The target is a bacterial DUF3386 family protein.

Target sequence: MTDLLTTVLEAHGGPARWREARRISARQFSDGALWPLKGHPGAVDGVTVTVDLHRQFTSHTPFLGEDRRTAFTPDRIAIETTEGEVVEELRNPRASFAGHELTTPWNAPQLAYFTGYAMWTYLTEPISLTFPGVRTEEIEPWTEDGEKFRRLKVTYPSDIATHSAEQVLYVDADGLLRRRDYTVDVAGGVPSAHYISGHREVSGLVIPAIRMIYGRDENNARVPDPLVVSVRLEDITVS

Starting minibinder sequence: MDEELKELIDEIQAVSKSDSLSKKEFIEILEELVDRFDDLYKDYARENPGVNSDDLKVFSLARVFWKIALRRRKKQ

The two are predicted to dock like this:
Amino acid sequence: MTDLLTTVLEAHGGPARWREARRISARQFSDGALWPLKGHPGAVDGVTVTVDLHRQFTSHTPFLGEDRRTAFTPDRIAIETTEGEVVEELRNPRASFAGHELTTPWNAPQLAYFTGYAMWTYLTEPISLTFPGVRTEEIEPWTEDGEKFRRLKVTYPSDIATHSAEQVLYVDADGLLRRRDYTVDVAGGVPSAHYISGHREVSGLVIPAIRMIYGRDENNARVPDPLVVSVRLEDITVS
Amino acid sequence: MDEELKELIDEIQAVSKSDSLSKKEFIEILEELVDRFDDLYKDYARENPGVNSDDLKVFSLARVFWKIALRRRKKQ
């Protein structure tokens, strides 16, 4: 008997290999309508992202300037010089989004917080699903375009920064993650259907290189236009 | 950005934050505002053919998510 989480972990390289690895880095090319909506067209296009695999930490470099980088954790976002001098810092950054709606623009620390938690989640799952306090439950399958997906409902504890506390992962017949549903609570709670592809093996881990994110309608279907966010990764390394 | 579209964005956000409206009143007012936004967006897009500008992306995204929010509200 193999539960769905175990199936997903094995399909992505297995928990032992994920737990040996310490960091993932990649070149990130992100596009879509979200960035100009929030006041930052092109901000995460052609940048290097690095995430830790054993704690929630992300760094983007460059970040809104050739000599700047970020340091993200759930309770602190910092913008630093590339030498590590803190230029700007915000503690408890999630609280700064209180009262935000869809069209409320983000300042630089808010952008850094959003991109930080998002890329951490994307690069560390499935192993991050085994972190303390994360709960998973298999729910009813979903058929989309003639393909059947098993689904895993995920409930995150409050000490993990993510889009929303409850999210749904879609698993194909090979055990690979293909879609993710959530609301973007820091952007007014907008519902998203996030598609995952371009899976490749890097140092024994299976990591998707492509993500395409759309609005999600009242029938759980994607709204294909406009593209909300795209992520394309190149030069993925595991250390 | 077209001033009419900007003003309508502000109106929709104000209605979305209101706590004094019944569910029926909220749906009726928001539906009217979203329909008006949709019409203005279509006019703007027609007057700017082939442009894939940041303004068009912003208006398109706002339009879609407000329509989604409205349909979800009606379904509840």

All structures and effects on binding described here are computed rather than measured.

Binder R72, in helix 3, rests against target P191 and E218 and hydrogen-bonds to the backbone of target R216 and D217. What does the replacement R72E do?

Result: It is expected to reduce affinity sharply, and no reliable complex emerges. Glutamate cannot donate hydrogen bonds as arginine does, and the target's acidic D217 and E218 probably repel it.

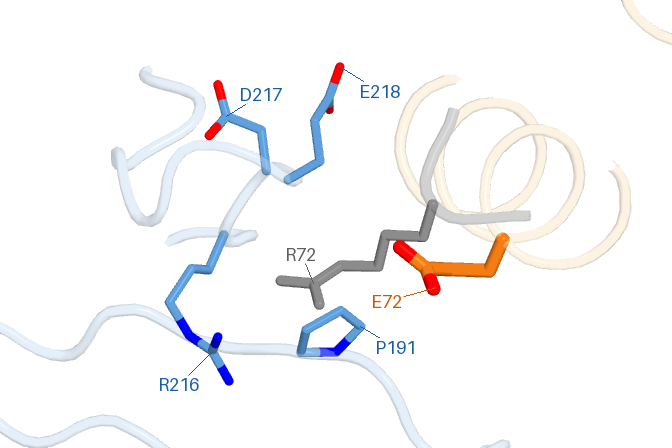
R72E near target P191 and R216–E218, with the old side chain gray, the new one orange and target residues blue. Throughout, dashed lines are the polar contacts of just the one model drawn; some don't hold up in repeat predictions, and the text doesn't count them.

Starting again from R72 and the same contacts, how does R72Y fare?

Result: It is predicted to be neutral, so the starting design stays. Y72 lies against target P191, D217 and E218 and hydrogen-bonds to R216 and the D217 backbone. Positive charge seems dispensable here.

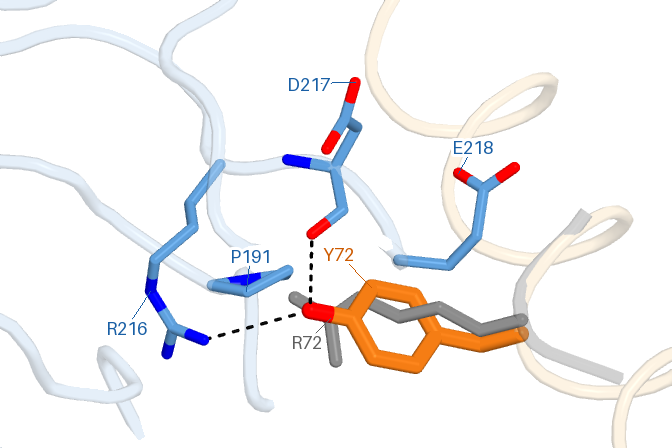
R72Y with target P191 and R216–E218.

Binder A62, in helix 3, only grazes target L102 and T103. What follows from A62G?

Result: The design is expected to be a far weaker binder, with no dependable pose. Such light contact hardly explains this, but glycine may destabilize the helix.

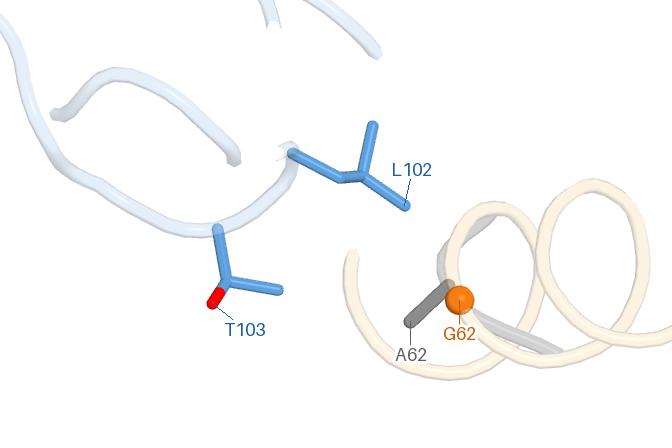
A62G with target L102 and T103.

Binder D54 touches target P36, binder L61 sits among target A33, L37, P226 and V228, and R72 meets target P191 and R216–E218. What happens with D54L, L61F and R72P together?

Result: The combination is predicted to be severely damaging, leaving the binder's placement uncertain. Proline could distort helix 3 and phenylalanine could crowd its site, but the effects cannot be separated.

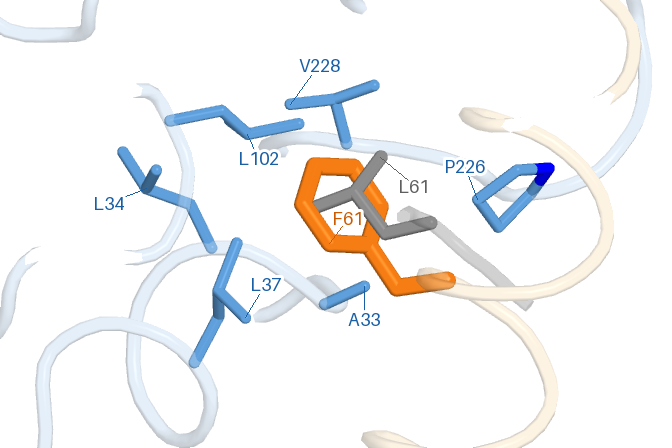
L61F amid target A33, L37, P226 and V228.

Binder I9, in helix 1, touches target T103. In helix 3, K57 meets target A33 and P36, and V64 meets target V223 and P226. How do I9T, K57S and V64L fare together?

Result: This design is predicted to bind much more weakly, and its pose is unresolved. Smaller side chains at 9 and 57 may lose packing, though no single replacement can be blamed.

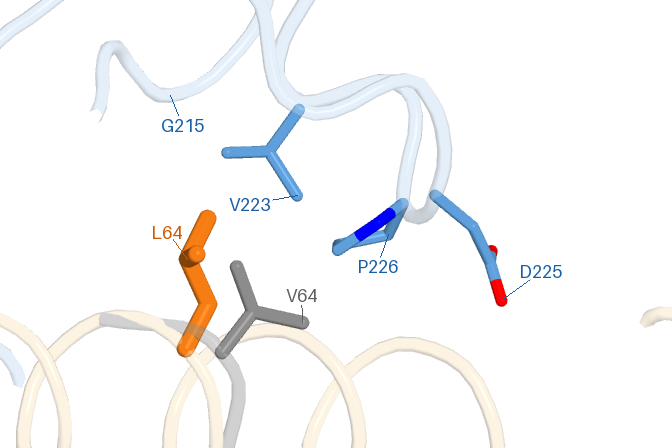
V64L beside target V223 and P226.

Binder F65, in helix 3, nestles among target L102, V190, P191, G215 and V228. What is the effect of F65N?

Result: It is expected to reduce affinity greatly. N65 reaches only L102, and binder I68 loses target G215. A small polar side chain probably leaves this hydrophobic pocket unfilled.

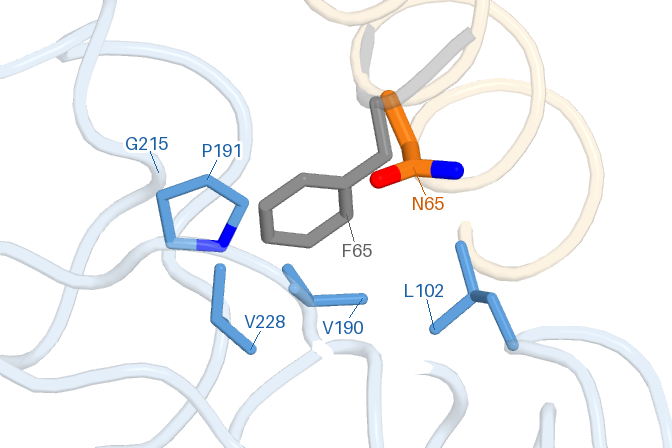
F65N with target L102, V190, P191, G215 and V228.

Binder V64 touches target V223 and P226, F65 fills that pocket, and R72 bonds to the target's R216–D217 backbone. What about V64F, F65M and R72L together?

Result: The set is predicted to be deleterious. F64 adds contacts with target P191, G215 and R216, but M65 loses G215 and V228, L72 finds no lasting partner, and binder I68 loses G215 and R216. The ring at 64 may displace its neighbors' contacts, although individual contributions are unknown.

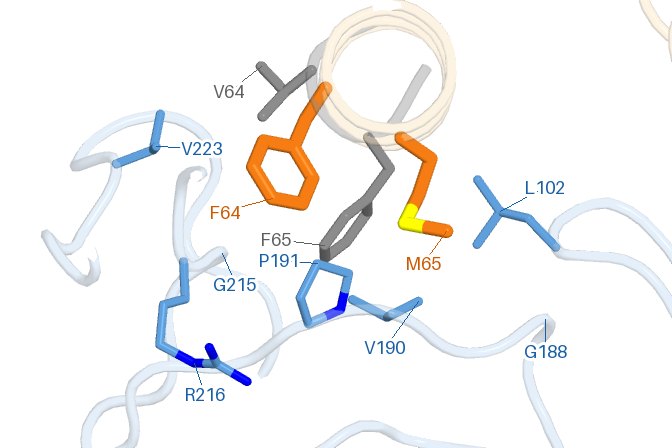
F65M and V64F near target L102, V190, P191, G215, R216 and V223.

Binder L61 lies between the target's helical A33 and L37 and its P226 and V228. What does L61V do?

Result: It is expected to enhance affinity and is carried forward in the best design so far. V61 keeps the same partners, so the contacts do not explain the gain. A shorter side chain may simply fit with less strain.

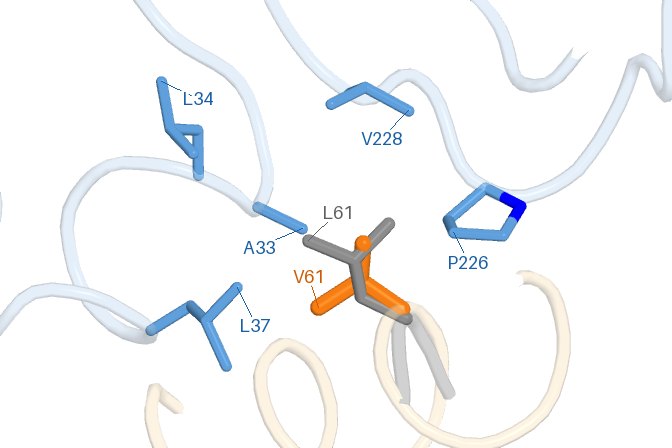
L61V among target A33, L37, P226 and V228.

Binder Q13, in helix 1, touches target E101 and hydrogen-bonds to target T103. What does Q13N do on top of L61V?

Result: It is predicted to be tolerated, without gain, and is set aside. The shorter amide keeps both interactions, which likely explains the tie. Binder K17 gains a salt bridge to target E101, while binder K57 loses one to target D31.

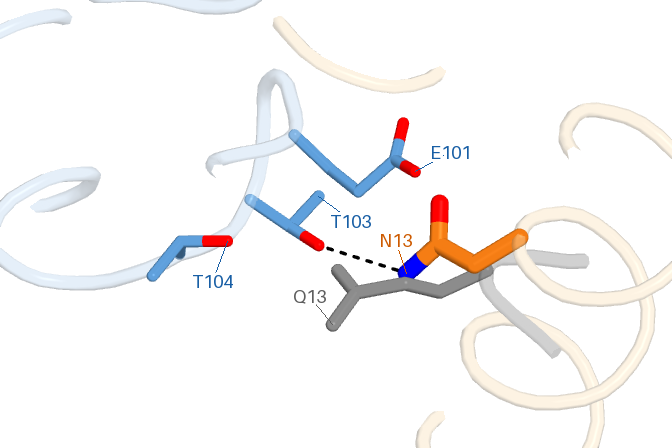
Q13N with target E101, T103 and T104.

Binder W66, in helix 3, leans on target loop residues L102 and T103. How does W66N compare with the best design so far?

Result: Binding is predicted to be far weaker, with no trustworthy pose. Asparagine probably cannot replace the broad nonpolar surface that tryptophan offers this loop.

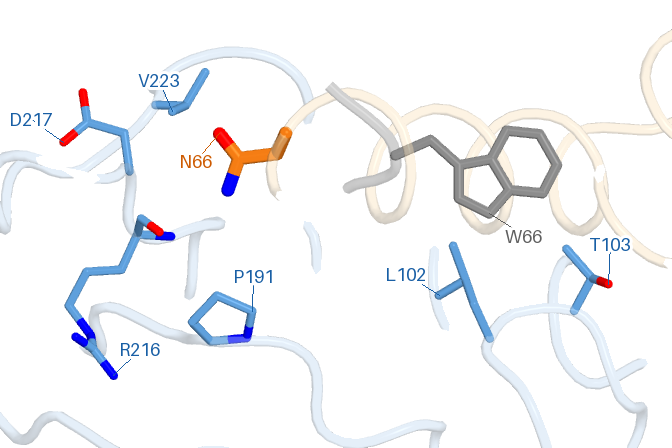
W66N, laid onto the earlier design's pose, near target L102 and T103.

Binder I9 touches target T103, I68 lies along target G215–D217 and V223, and R71 touches target E218. What comes of combining I9Q, I68H and R71H?

Result: The trio is predicted to be strongly deleterious, and no clear binding arrangement appears. Polar replacements at 9 and 68 may spoil nonpolar packing, but none of these changes is tested alone.

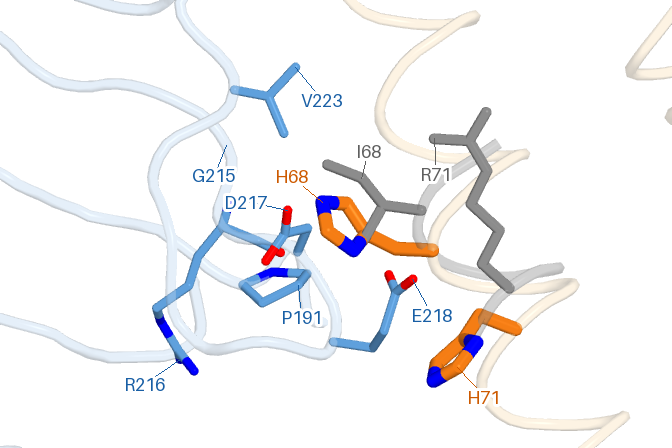
I68H and R71H near target G215–E218 and V223.

Binder R72 still meets target P191 and E218 and bonds to the R216–D217 backbone. What does R72F do?

Result: Affinity is expected to stay about the same, and the replacement is not kept. F72 covers target P191, D217 and E218 without hydrogen bonds, while binder R71 gains a salt bridge to E218. As with tyrosine, ring packing seems able to stand in for arginine's interactions.

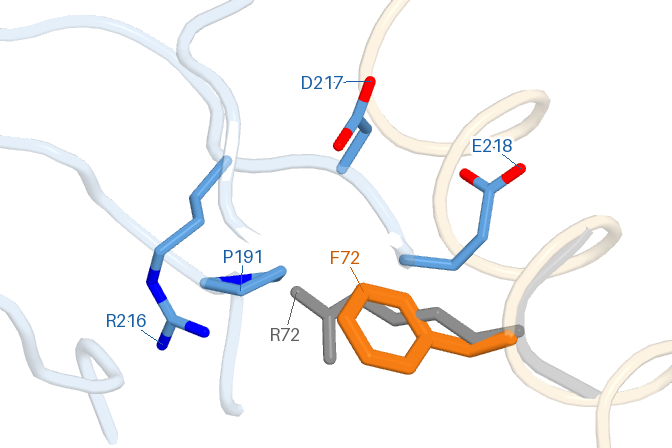
R72F with target P191 and R216–E218.

Binder I9 touches target T103, Q13 engages target E101 and T103, and R72 meets target P191 and R216–E218. How do I9F, Q13N and R72Y fare together?

Result: The design is predicted to bind more tightly, and all three replacements join L61V in the best design so far. F9 and N13 both rest on T103, with N13 keeping the hydrogen bond. Y72 covers P191, D217 and E218 and bonds to the D217 backbone. Some contacts lapse, including binder W66 with T103 and binder K17 with E101. Q13N and R72Y each make little difference in earlier designs, which hints at I9F, but the gain may require the combination.

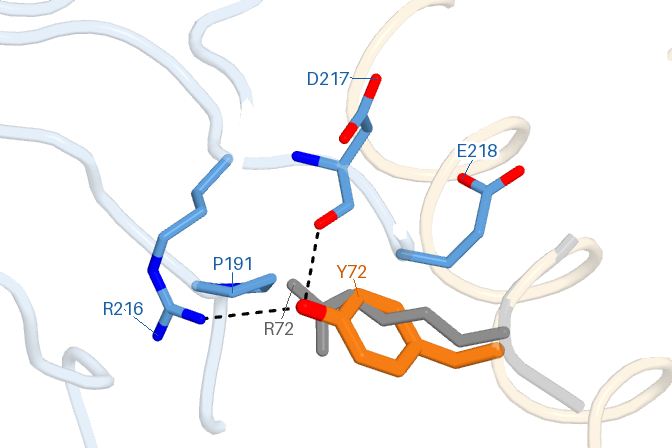
R72Y with target P191 and R216–E218.

Binder K17 grazes target E101, S60 touches target P226, and K75 touches target E218 and bonds to its backbone. What happens when K17Q, S60K and K75R are added?

Result: This is expected to be a much weaker binder. Q17 touches E101 and K60 forms a salt bridge with target D225, but R75 lacks the backbone bond. Binder D54, K57 and V61 lose target P41, P36 and V228, respectively, suggesting that helix 3 sits less snugly.

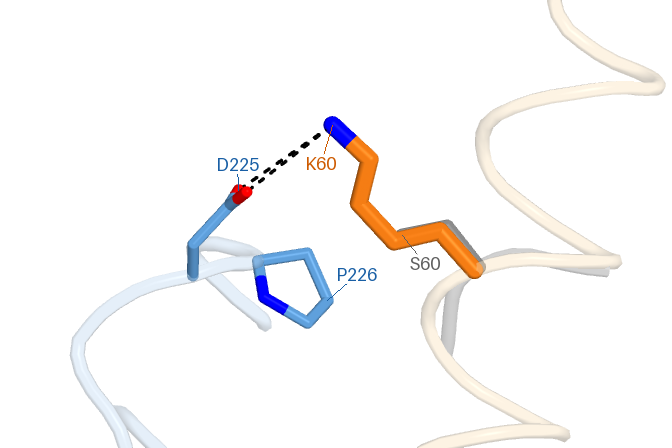
S60K beside target D225 and P226.

What does S60K do alone, replacing the helix 3 serine that touches target P226 in the best design so far?

Result: It is predicted to be damaging, though less so than the triple replacement, and is dropped. K60 keeps P226 and pairs with target D225, yet binder K57 loses target A33 and V61 again loses V228. The long side chain may gain its salt bridge at the expense of nearby packing. K17Q, K75R or both probably account for the triple's further loss.

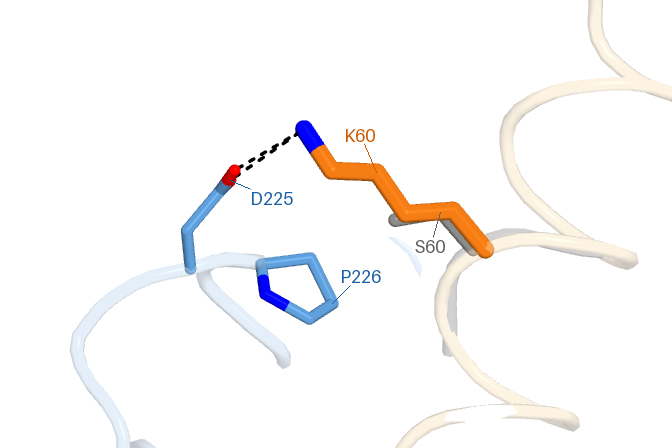
S60K with target D225 and P226.

The best design overall carries I9F, Q13N, L61V and R72Y. It is expected to be a stronger binder than the start, and its interface is modelled with confidence.

Final sequence: MDEELKELFDEINAVSKSDSLSKKEFIEILEELVDRFDDLYKDYARENPGVNSDDLKVFSVARVFWKIALRYRKKQ

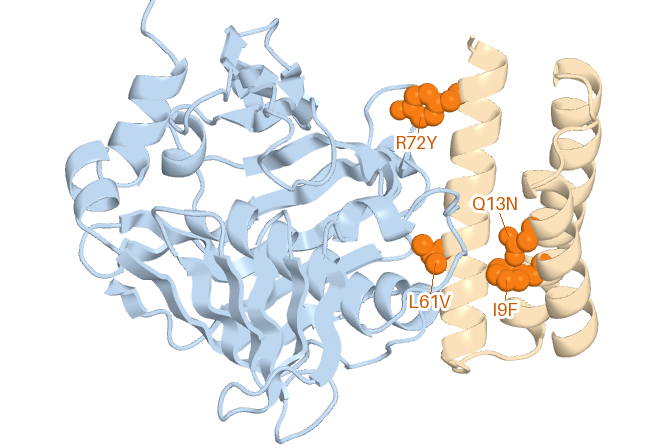
The final complex, with the target pale blue, the binder pale orange and side chains that differ from the start as orange spheres.

For this target, the predictions favor a largely nonpolar face on binder helix 3. They favor compact valine at 61 against target A33, L37, P226 and V228, phenylalanine at 65 in the pocket around target V190 and P191, and tryptophan at 66 against target L102. Binder V58, V64 and I68 extend this face, though their individual importance is untested. Position 72 accepts arginine or an aromatic ring beside target D217 and E218. From helix 1, an amide at 13 hydrogen-bonds to target T103, and phenylalanine at 9 belongs to the best combination.

The predictions argue against glutamate at 72, asparagine at 65 or 66, glycine at 62 and lysine at 60, even though that lysine adds a salt bridge.